Researcher: The target is small ribosomal subunit protein bS6 from a Deltaproteobacteria bacterium.

Target sequence: MQQYETLFVLHPEVPEAHVREIIERAKKLLEGMGAQVGQVHEWGLRDLAYPIQKLRRGNYVVIEYAATGEAVRELERTLRIADEVLRYISVRAAEVTRKVRPSRRKPVRPAAVADAPATVE

Starting minibinder: RREAFKRAFELVRNAARGDPEFREYVEIFFDSMPGSENFREDFALFITLFIMLHGGSLSPEVRERLIRARREVARDLR

Co-folded model of the target and the binder:
Amino acid sequence: MQQYETLFVLHPEVPEAHVREIIERAKKLLEGMGAQVGQVHEWGLRDLAYPIQKLRRGNYVVIEYAATGEAVRELERTLRIADEVLRYISVRAAEVTRKVRPSRRKPVRPAAVADAPATVE
Amino acid sequence: RREAFKRAFELVRNAARGDPEFREYVEIFFDSMPGSENFREDFALFITLFIMLHGGSLSPEVRERLIRARREVARDLR
Repeated sequence: MQQYETLFVLHPEVPEAHVREIIERAKKLLEGMGAQVGQVHEWGLRDLAYPIQKLRRGNYVVIEYAATGEAVRELERTLRIADEVLRYISVRAAEVTRKVRPSRRKPVRPAAVADAPATVE
Repeated sequence: RREAFKRAFELVRNAARGDPEFREYVEIFFDSMPGSENFREDFALFITLFIMLHGGSLSPEVRERLIRARREVARDLR
């Protein structure tokens, strides 16, 4: 089991209730494969750093979880075929030598992220 | 294709100077990258993910370097 972070970018017109349904389906998929889901960040609509399908905004979601690589691949497969998902990336996070979660995360300070003006971070 | 993002990697590595957690995160990301099919898009999203999730402790200078590196990679995605 290793620590992962998956970012997925949703079409800006997906309603919030549907965003939450997508998140719940992703969590259930991961948990069904033995993963331990940690924090979920719904960072909302943001300008994209580059256009995707000619869209300049997207809805950002990040899921932190501990899983096998097979669970990550299955999650990515479902994200790849979902019409609502513009892009996704999974990254294996640096492991905290003794503590697993959530203590290895540094708090994200909204002011530091919010200092990026119209540019998506 | 490792040479395909060597310049972007150098920019991110320089931005990570002095932050051991970010440098480790970058090395793990590069170890986990598959082929180079969409590496520039993946790299830009990686920078975005890191800034949004871990950027609260970054100095303004480091954050600015990361944003510039992402912009340079994104310029090639036209």

All structures and binding effects here are computed predictions, not measurements.

The first step is Asp42Trp, in the binder's third helix, where the aspartate forms a salt bridge with target Arg87. How does predicted binding compare with the starting design's?

Modeller: It is worse. The variant has no reliable pose, so its contacts are unknown, but tryptophan cannot supply the negative charge that pairs with arginine.

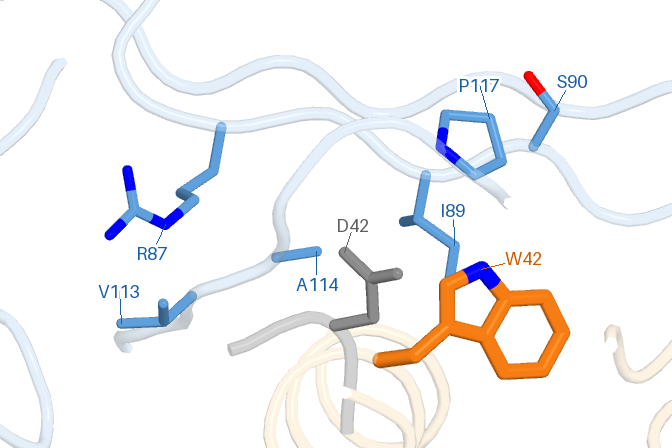
Asp42Trp near target Arg87, Ile89 and Ser90, with the old side chain gray, the new one orange and target residues blue. Dashes in these pictures mark polar contacts in a single prediction; a bond that most other predictions lack is treated as absent in the text.

Researcher: Binder Ala74, in the fourth helix, just grazes target Ala49 and Tyr50. Is Ala74Leu expected to bind worse?

Modeller: Yes, worse, and its placement is uncertain. There may be too little room beside that target loop for leucine.

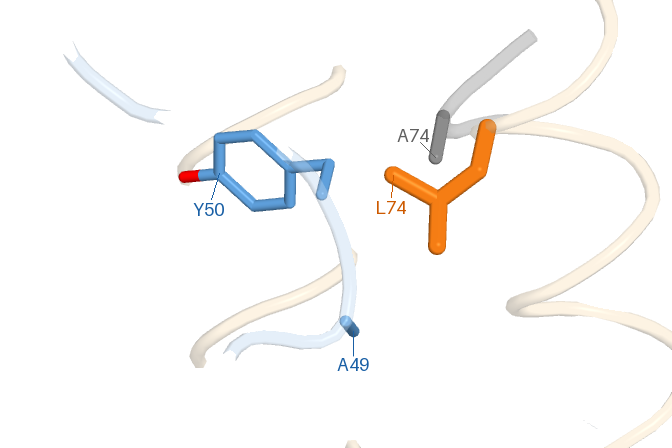
Ala74Leu with target Ala49 and Tyr50.

Researcher: Leu53, in the binder's third helix, rests against target Glu5, His41 and Trp43. Is Leu53Lys predicted to bind more tightly?

Modeller: No, more weakly, with no dependable pose. Lysine might pair with Glu5, but losing leucine's nonpolar cover over the rings probably costs more.

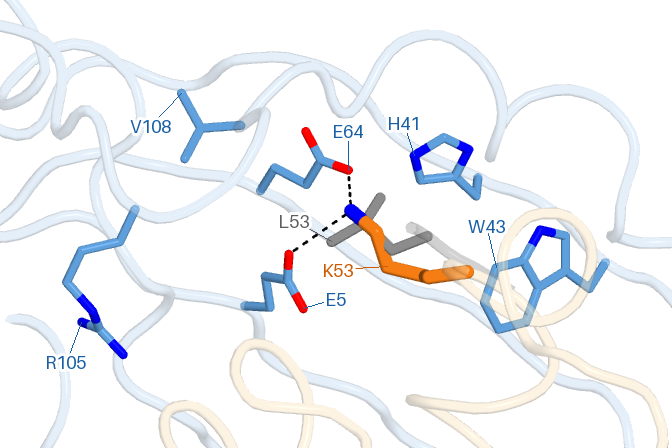
Leu53Lys with target Glu5, His41 and Trp43.

Researcher: Leu45, in the same helix, packs against target Leu7, Arg87 and Ile89. Tell me whether Leu45Ile affects binding.

Modeller: It seems to: predicted binding weakens sharply, and no clear pose emerges. Isoleucine is just as hydrophobic but branches closer to the backbone, so shape probably matters here.

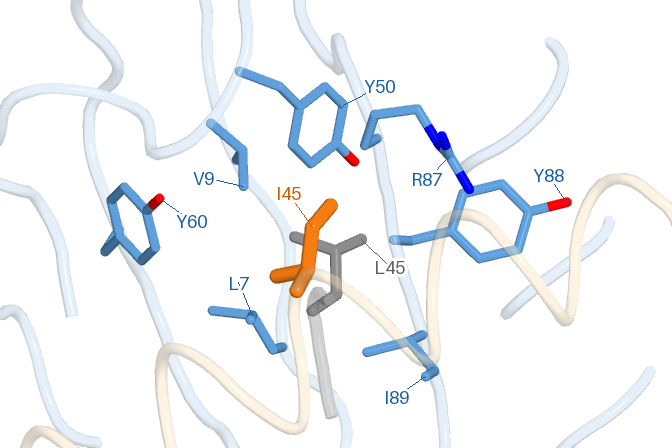
Leu45Ile laid onto the earlier pose, with target Leu7, Arg87 and Ile89.

Researcher: True or false: Leu45Lys, replacing that same leucine against target Leu7, Arg87 and Ile89, changes predicted binding very little.

Modeller: False; it deteriorates greatly. The pose is unresolved, but lysine would presumably bury a charge among hydrophobic side chains, next to the positive Arg87.

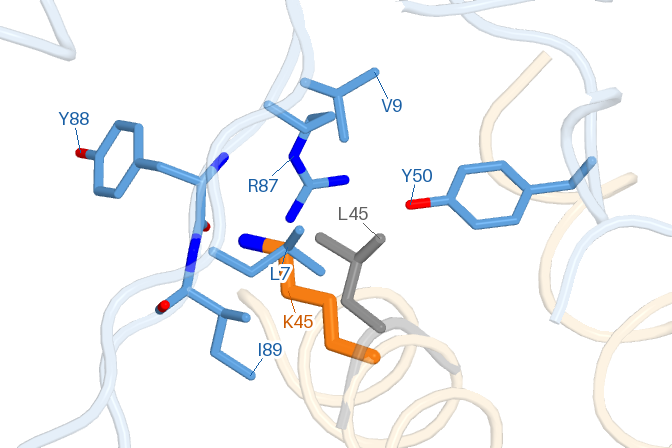
Leu45Lys laid onto the earlier pose, with target Leu7, Val9, Arg87 and Ile89.

Researcher: Rate Asp42Val, at the binder's salt bridge to target Arg87.

Modeller: Very harmful, the prediction says, and it offers no trustworthy pose. Valine, like tryptophan, removes the charge. It also suits helices poorly, which may explain the larger loss.

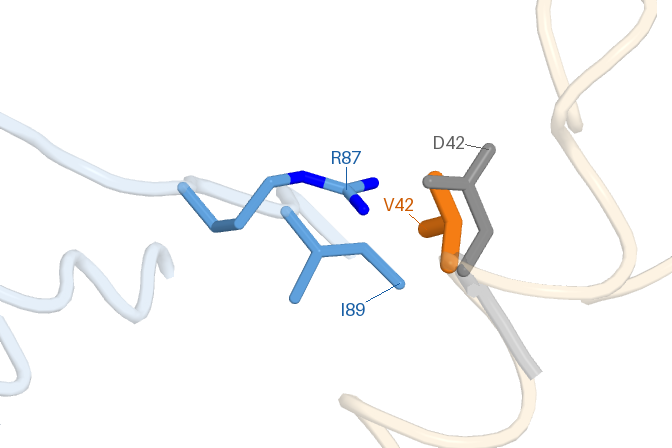
Asp42Val laid onto the earlier pose, with target Arg87 and Ile89.

Researcher: Thr48, in the binder's third helix, touches target Tyr60. Following Thr48Arg, how does binding compare?

Modeller: It is predicted to be far worse, with the placement left in doubt. A long, positive side chain may be crowded there or repelled by nearby target Arg46.

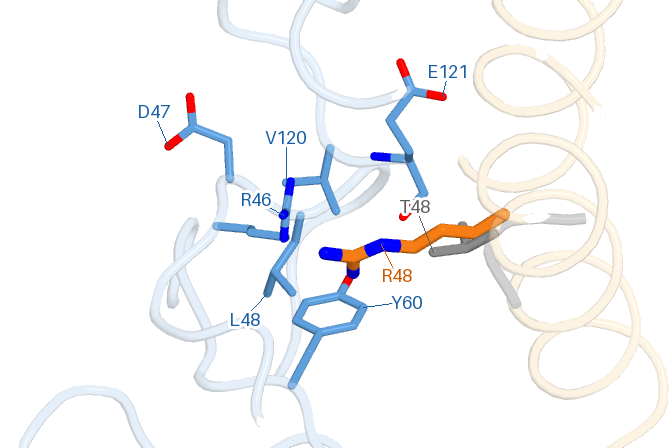
Thr48Arg laid onto the earlier pose, with target Arg46, Leu48 and Tyr60.

Researcher: Leu77, in the binder's fourth helix, leans on target Tyr50. Is the Leu77Val variant going to bind worse?

Modeller: Yes, by prediction. No pose is convincing, but the shorter valine may not meet the ring as leucine does.

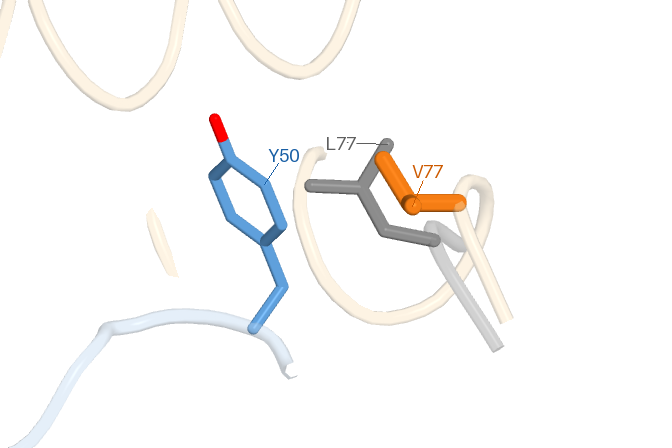
Leu77Val with target Tyr50.

Researcher: His54, in the binder's third helix, hydrogen-bonds to target Glu5. Does His54Leu bind more tightly?

Modeller: No; computed binding is much weaker, and the arrangement is uncertain. Leucine cannot make that bond, which probably leaves the carboxylate partly covered and short of a partner.

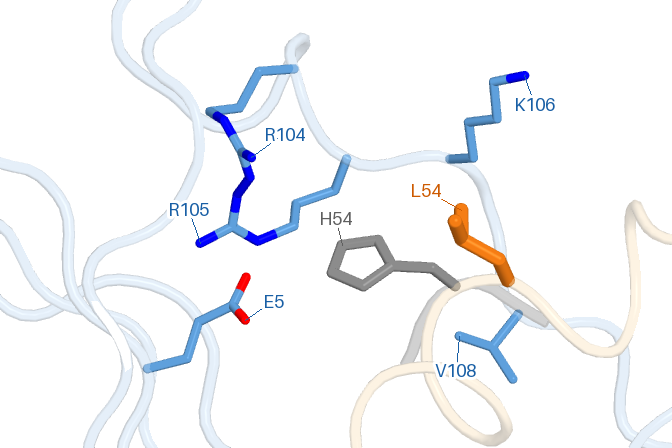
His54Leu laid onto the earlier pose, with target Glu5, Arg104 and Arg105.

Researcher: Back to the binder leucine against target Leu7, Arg87 and Ile89. Tell me whether Leu45Arg affects binding.

Modeller: It appears to: modelled binding falls steeply, without a reliable pose. Taken with isoleucine and lysine, this suggests the site needs both leucine's nonpolar character and its shape.

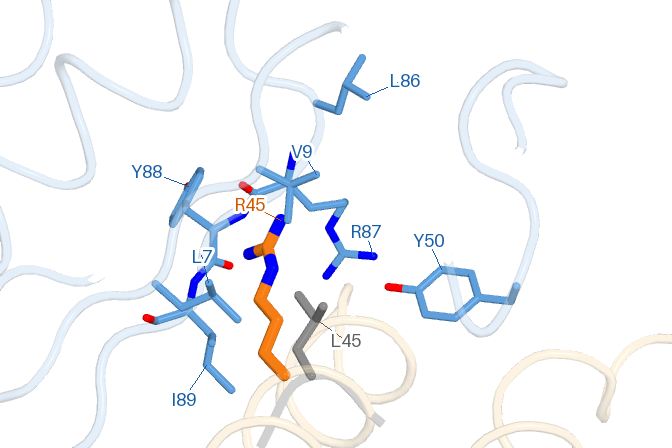
Leu45Arg laid onto the earlier pose, with target Leu7, Arg87 and Ile89.

Researcher: Arg70, in the binder's fourth helix, lies against target Ala49. True or false: Arg70Asn changes predicted binding very little.

Modeller: False; it deteriorates, and the pose is unclear. Asparagine may be too short to reach the loop, and it is less favorable in a helix. The starting sequence remains the working design.

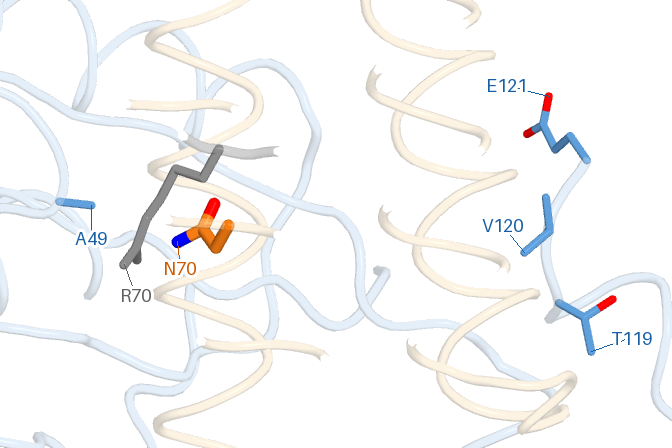
Arg70Asn with target Ala49 and Glu121.

Researcher: Met33 sits in a binder loop and has no steady contact with the target. Rate Met33Tyr.

Modeller: Beneficial in the prediction, so it joins the working design. The tyrosine has no steady contact either, but the pose shifts. Binder Tyr25 gains target Ala94 and binder Leu49 gains target Glu5, while binder Met52 leaves target Arg46. The effect may be indirect; the contacts don't settle why.

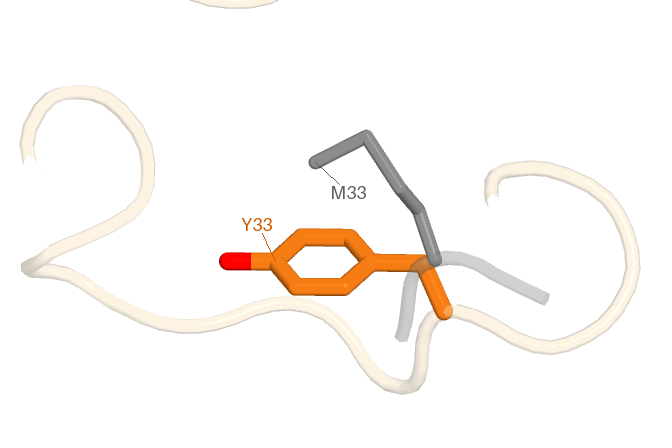
Met33Tyr, with no target residue close enough to be drawn.

Researcher: Ala44, in the binder's third helix, packs against target Tyr50. Following Ala44His, how does binding compare with the working design's?

Modeller: It is predicted to be better, and the replacement is kept. Histidine still meets Tyr50, perhaps offering the ring more surface. That is tentative, because the pose shifts: binder Ile28 and Arg70 lose target Ala94 and Ala49 respectively, and binder Glu41 loses a salt bridge to target Arg87.

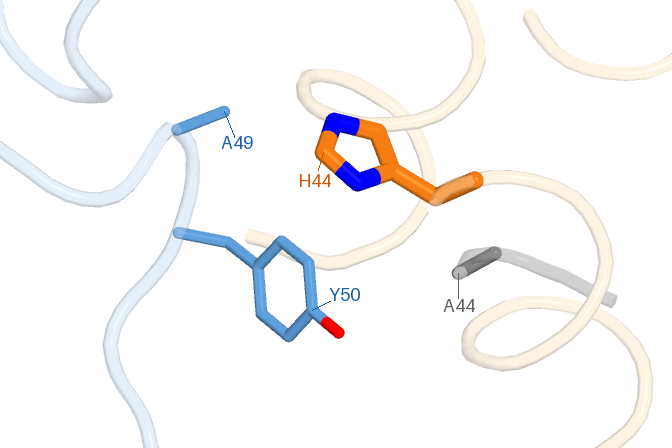
Ala44His with target Ala49 and Tyr50.

Researcher: Tyr25, in the binder's second helix, hydrogen-bonds to target Glu5 and packs against it, Val91, Ala93 and Ala94. Is Tyr25Glu expected to bind worse?

Modeller: Yes, far worse. In a shifted pose, glutamate touches Ala94 and hydrogen-bonds to its backbone, but the ring's other contacts vanish, as does binder His54's bond to Glu5. Losing the aromatic packing and bringing a negative charge near Glu5 probably both hurt.

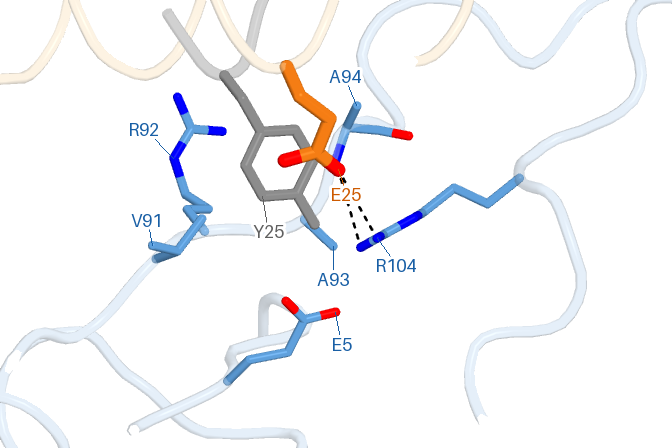
Tyr25Glu with target Glu5, Val91, Ala93 and Ala94.

Researcher: The binder's C-terminal Arg78 hydrogen-bonds to the backbone of target Ala49, packs against Tyr50 and Glu121, and forms a salt bridge with Glu121. Does Arg78Tyr bind more tightly?

Modeller: No; predicted binding is much weaker. Tyrosine lies against target Tyr50 and Pro51, which apparently cannot make up for arginine's polar bonds. Binder Glu24 also loses its hydrogen bond to the backbone of target Glu95.

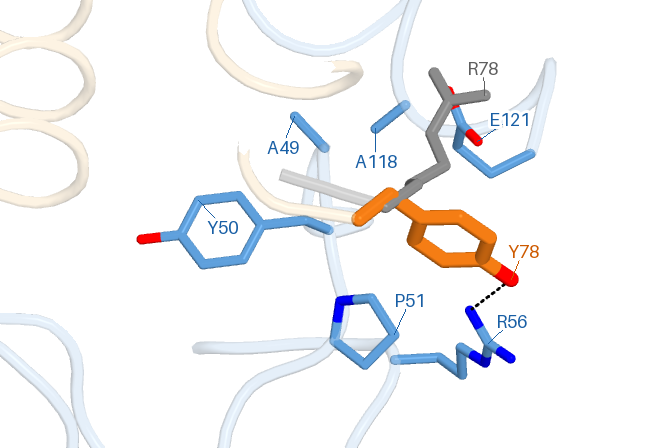
Arg78Tyr with target Ala49, Tyr50, Pro51 and Glu121.

Researcher: Tell me whether Leu77Phe, at the binder leucine resting on target Tyr50, affects binding.

Modeller: It seems to: computed binding weakens greatly. Phenylalanine still meets Tyr50, and the pose shifts. Binder Ile28 regains target Ala94, binder Glu41 regains its salt bridge to target Arg87, and binder His44 reaches target Ala49. Those gains don't explain the loss, but with valine also disfavored, leucine's size and shape may fit best.

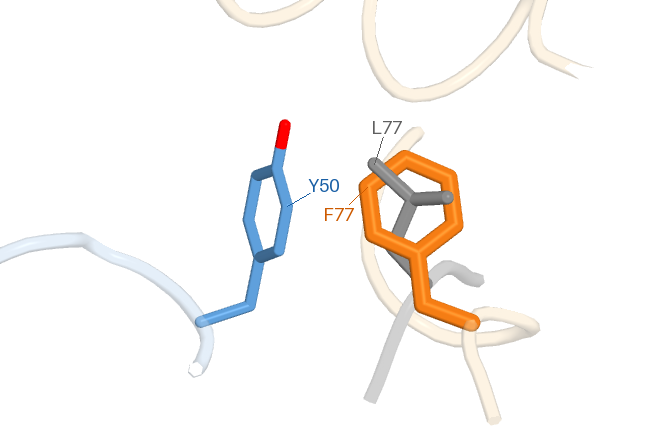
Leu77Phe with target Tyr50.

Researcher: Ile28, in the binder's second helix, packs against target Arg92. True or false: Ile28Trp changes predicted binding very little.

Modeller: False; it improves greatly, and the working design takes it on. Tryptophan spreads across target Ser90, Val91 and Arg92, and binder Tyr33 now hydrogen-bonds to Ser90's backbone. The broad ring probably covers strand surface that isoleucine leaves open, and may help seat the neighboring binder loop.

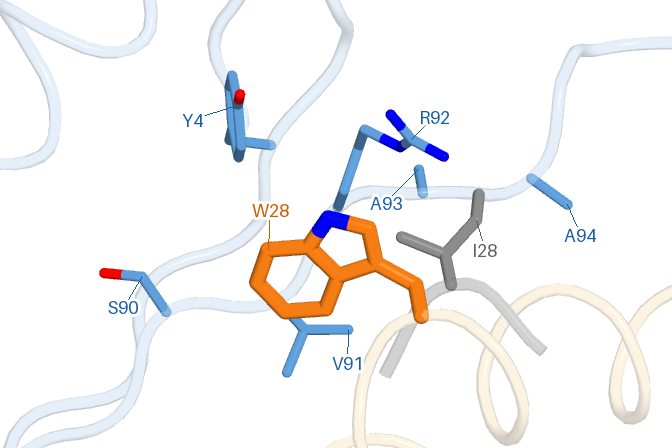
Ile28Trp with target Ser90, Val91 and Arg92.

Researcher: In the working design, Thr48 only brushes target Tyr60. Rate Thr48Glu.

Modeller: Neutral, most likely: predicted binding is about the same, so threonine stays. The pose shifts, and glutamate packs against Tyr60 and hydrogen-bonds to it. The cost of taking a carboxylate out of water may cancel that gain.

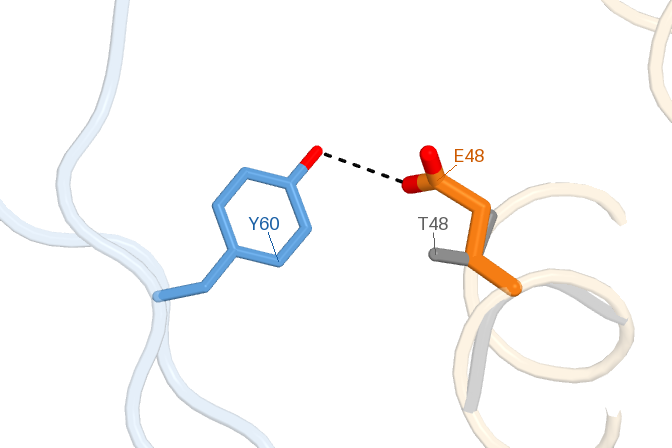
Thr48Glu with target Tyr60, the old binder laid onto the new pose.

Researcher: Which design is best overall?

Modeller: The one carrying Met33Tyr, Ala44His and Ile28Trp. It is predicted to bind far better than the start, and its modelled interface is confident.

Final sequence: RREAFKRAFELVRNAARGDPEFREYVEWFFDSYPGSENFREDFHLFITLFIMLHGGSLSPEVRERLIRARREVARDLR

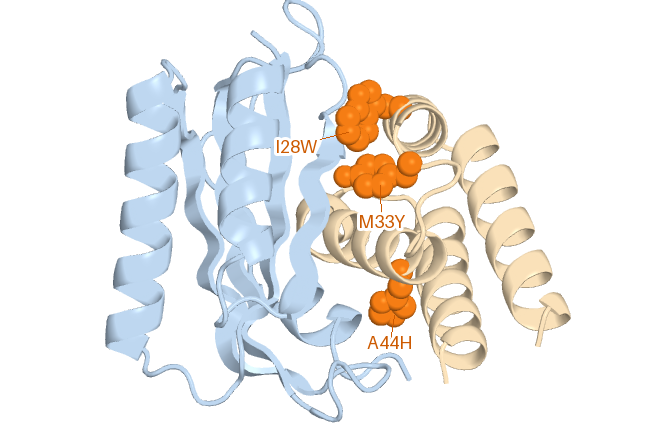
The final complex, with the target pale blue, the binder pale orange and side chains that differ from the start as orange spheres.

Researcher: What does this target want from a binder?

Modeller: The predictions favor nonpolar cover across its strands. Binder Leu45, Phe46, Leu49, Met52 and Leu53 cover the patch that includes target Leu7, Trp43, Val62, Ile89 and Val91, and position 45 prefers leucine even over isoleucine. Alongside, they favor aromatics: binder Tyr25, Trp28, Phe29 and Tyr33 line the target stretch from Ile89 to Ala94. Target Glu5 wants hydrogen-bond donors, supplied by binder Tyr25 and His54.

Around target Ala49 and Tyr50, they favor binder histidine at 44, small alanine at 74, leucine at 77 and arginines at 70 and 78. Aspartate is preferred at binder position 42, though its salt bridge to target Arg87 is not among the final contacts. Position 48 accepts threonine or glutamate.

The predictions argue against positive charges at binder positions 45, 48 and 53, against removing Glu5's partners, and against extra bulk at 74 or 77. A larger side chain is favored where there seems to be open surface to cover, as at 28, but added contacts alone do not guarantee better predicted binding.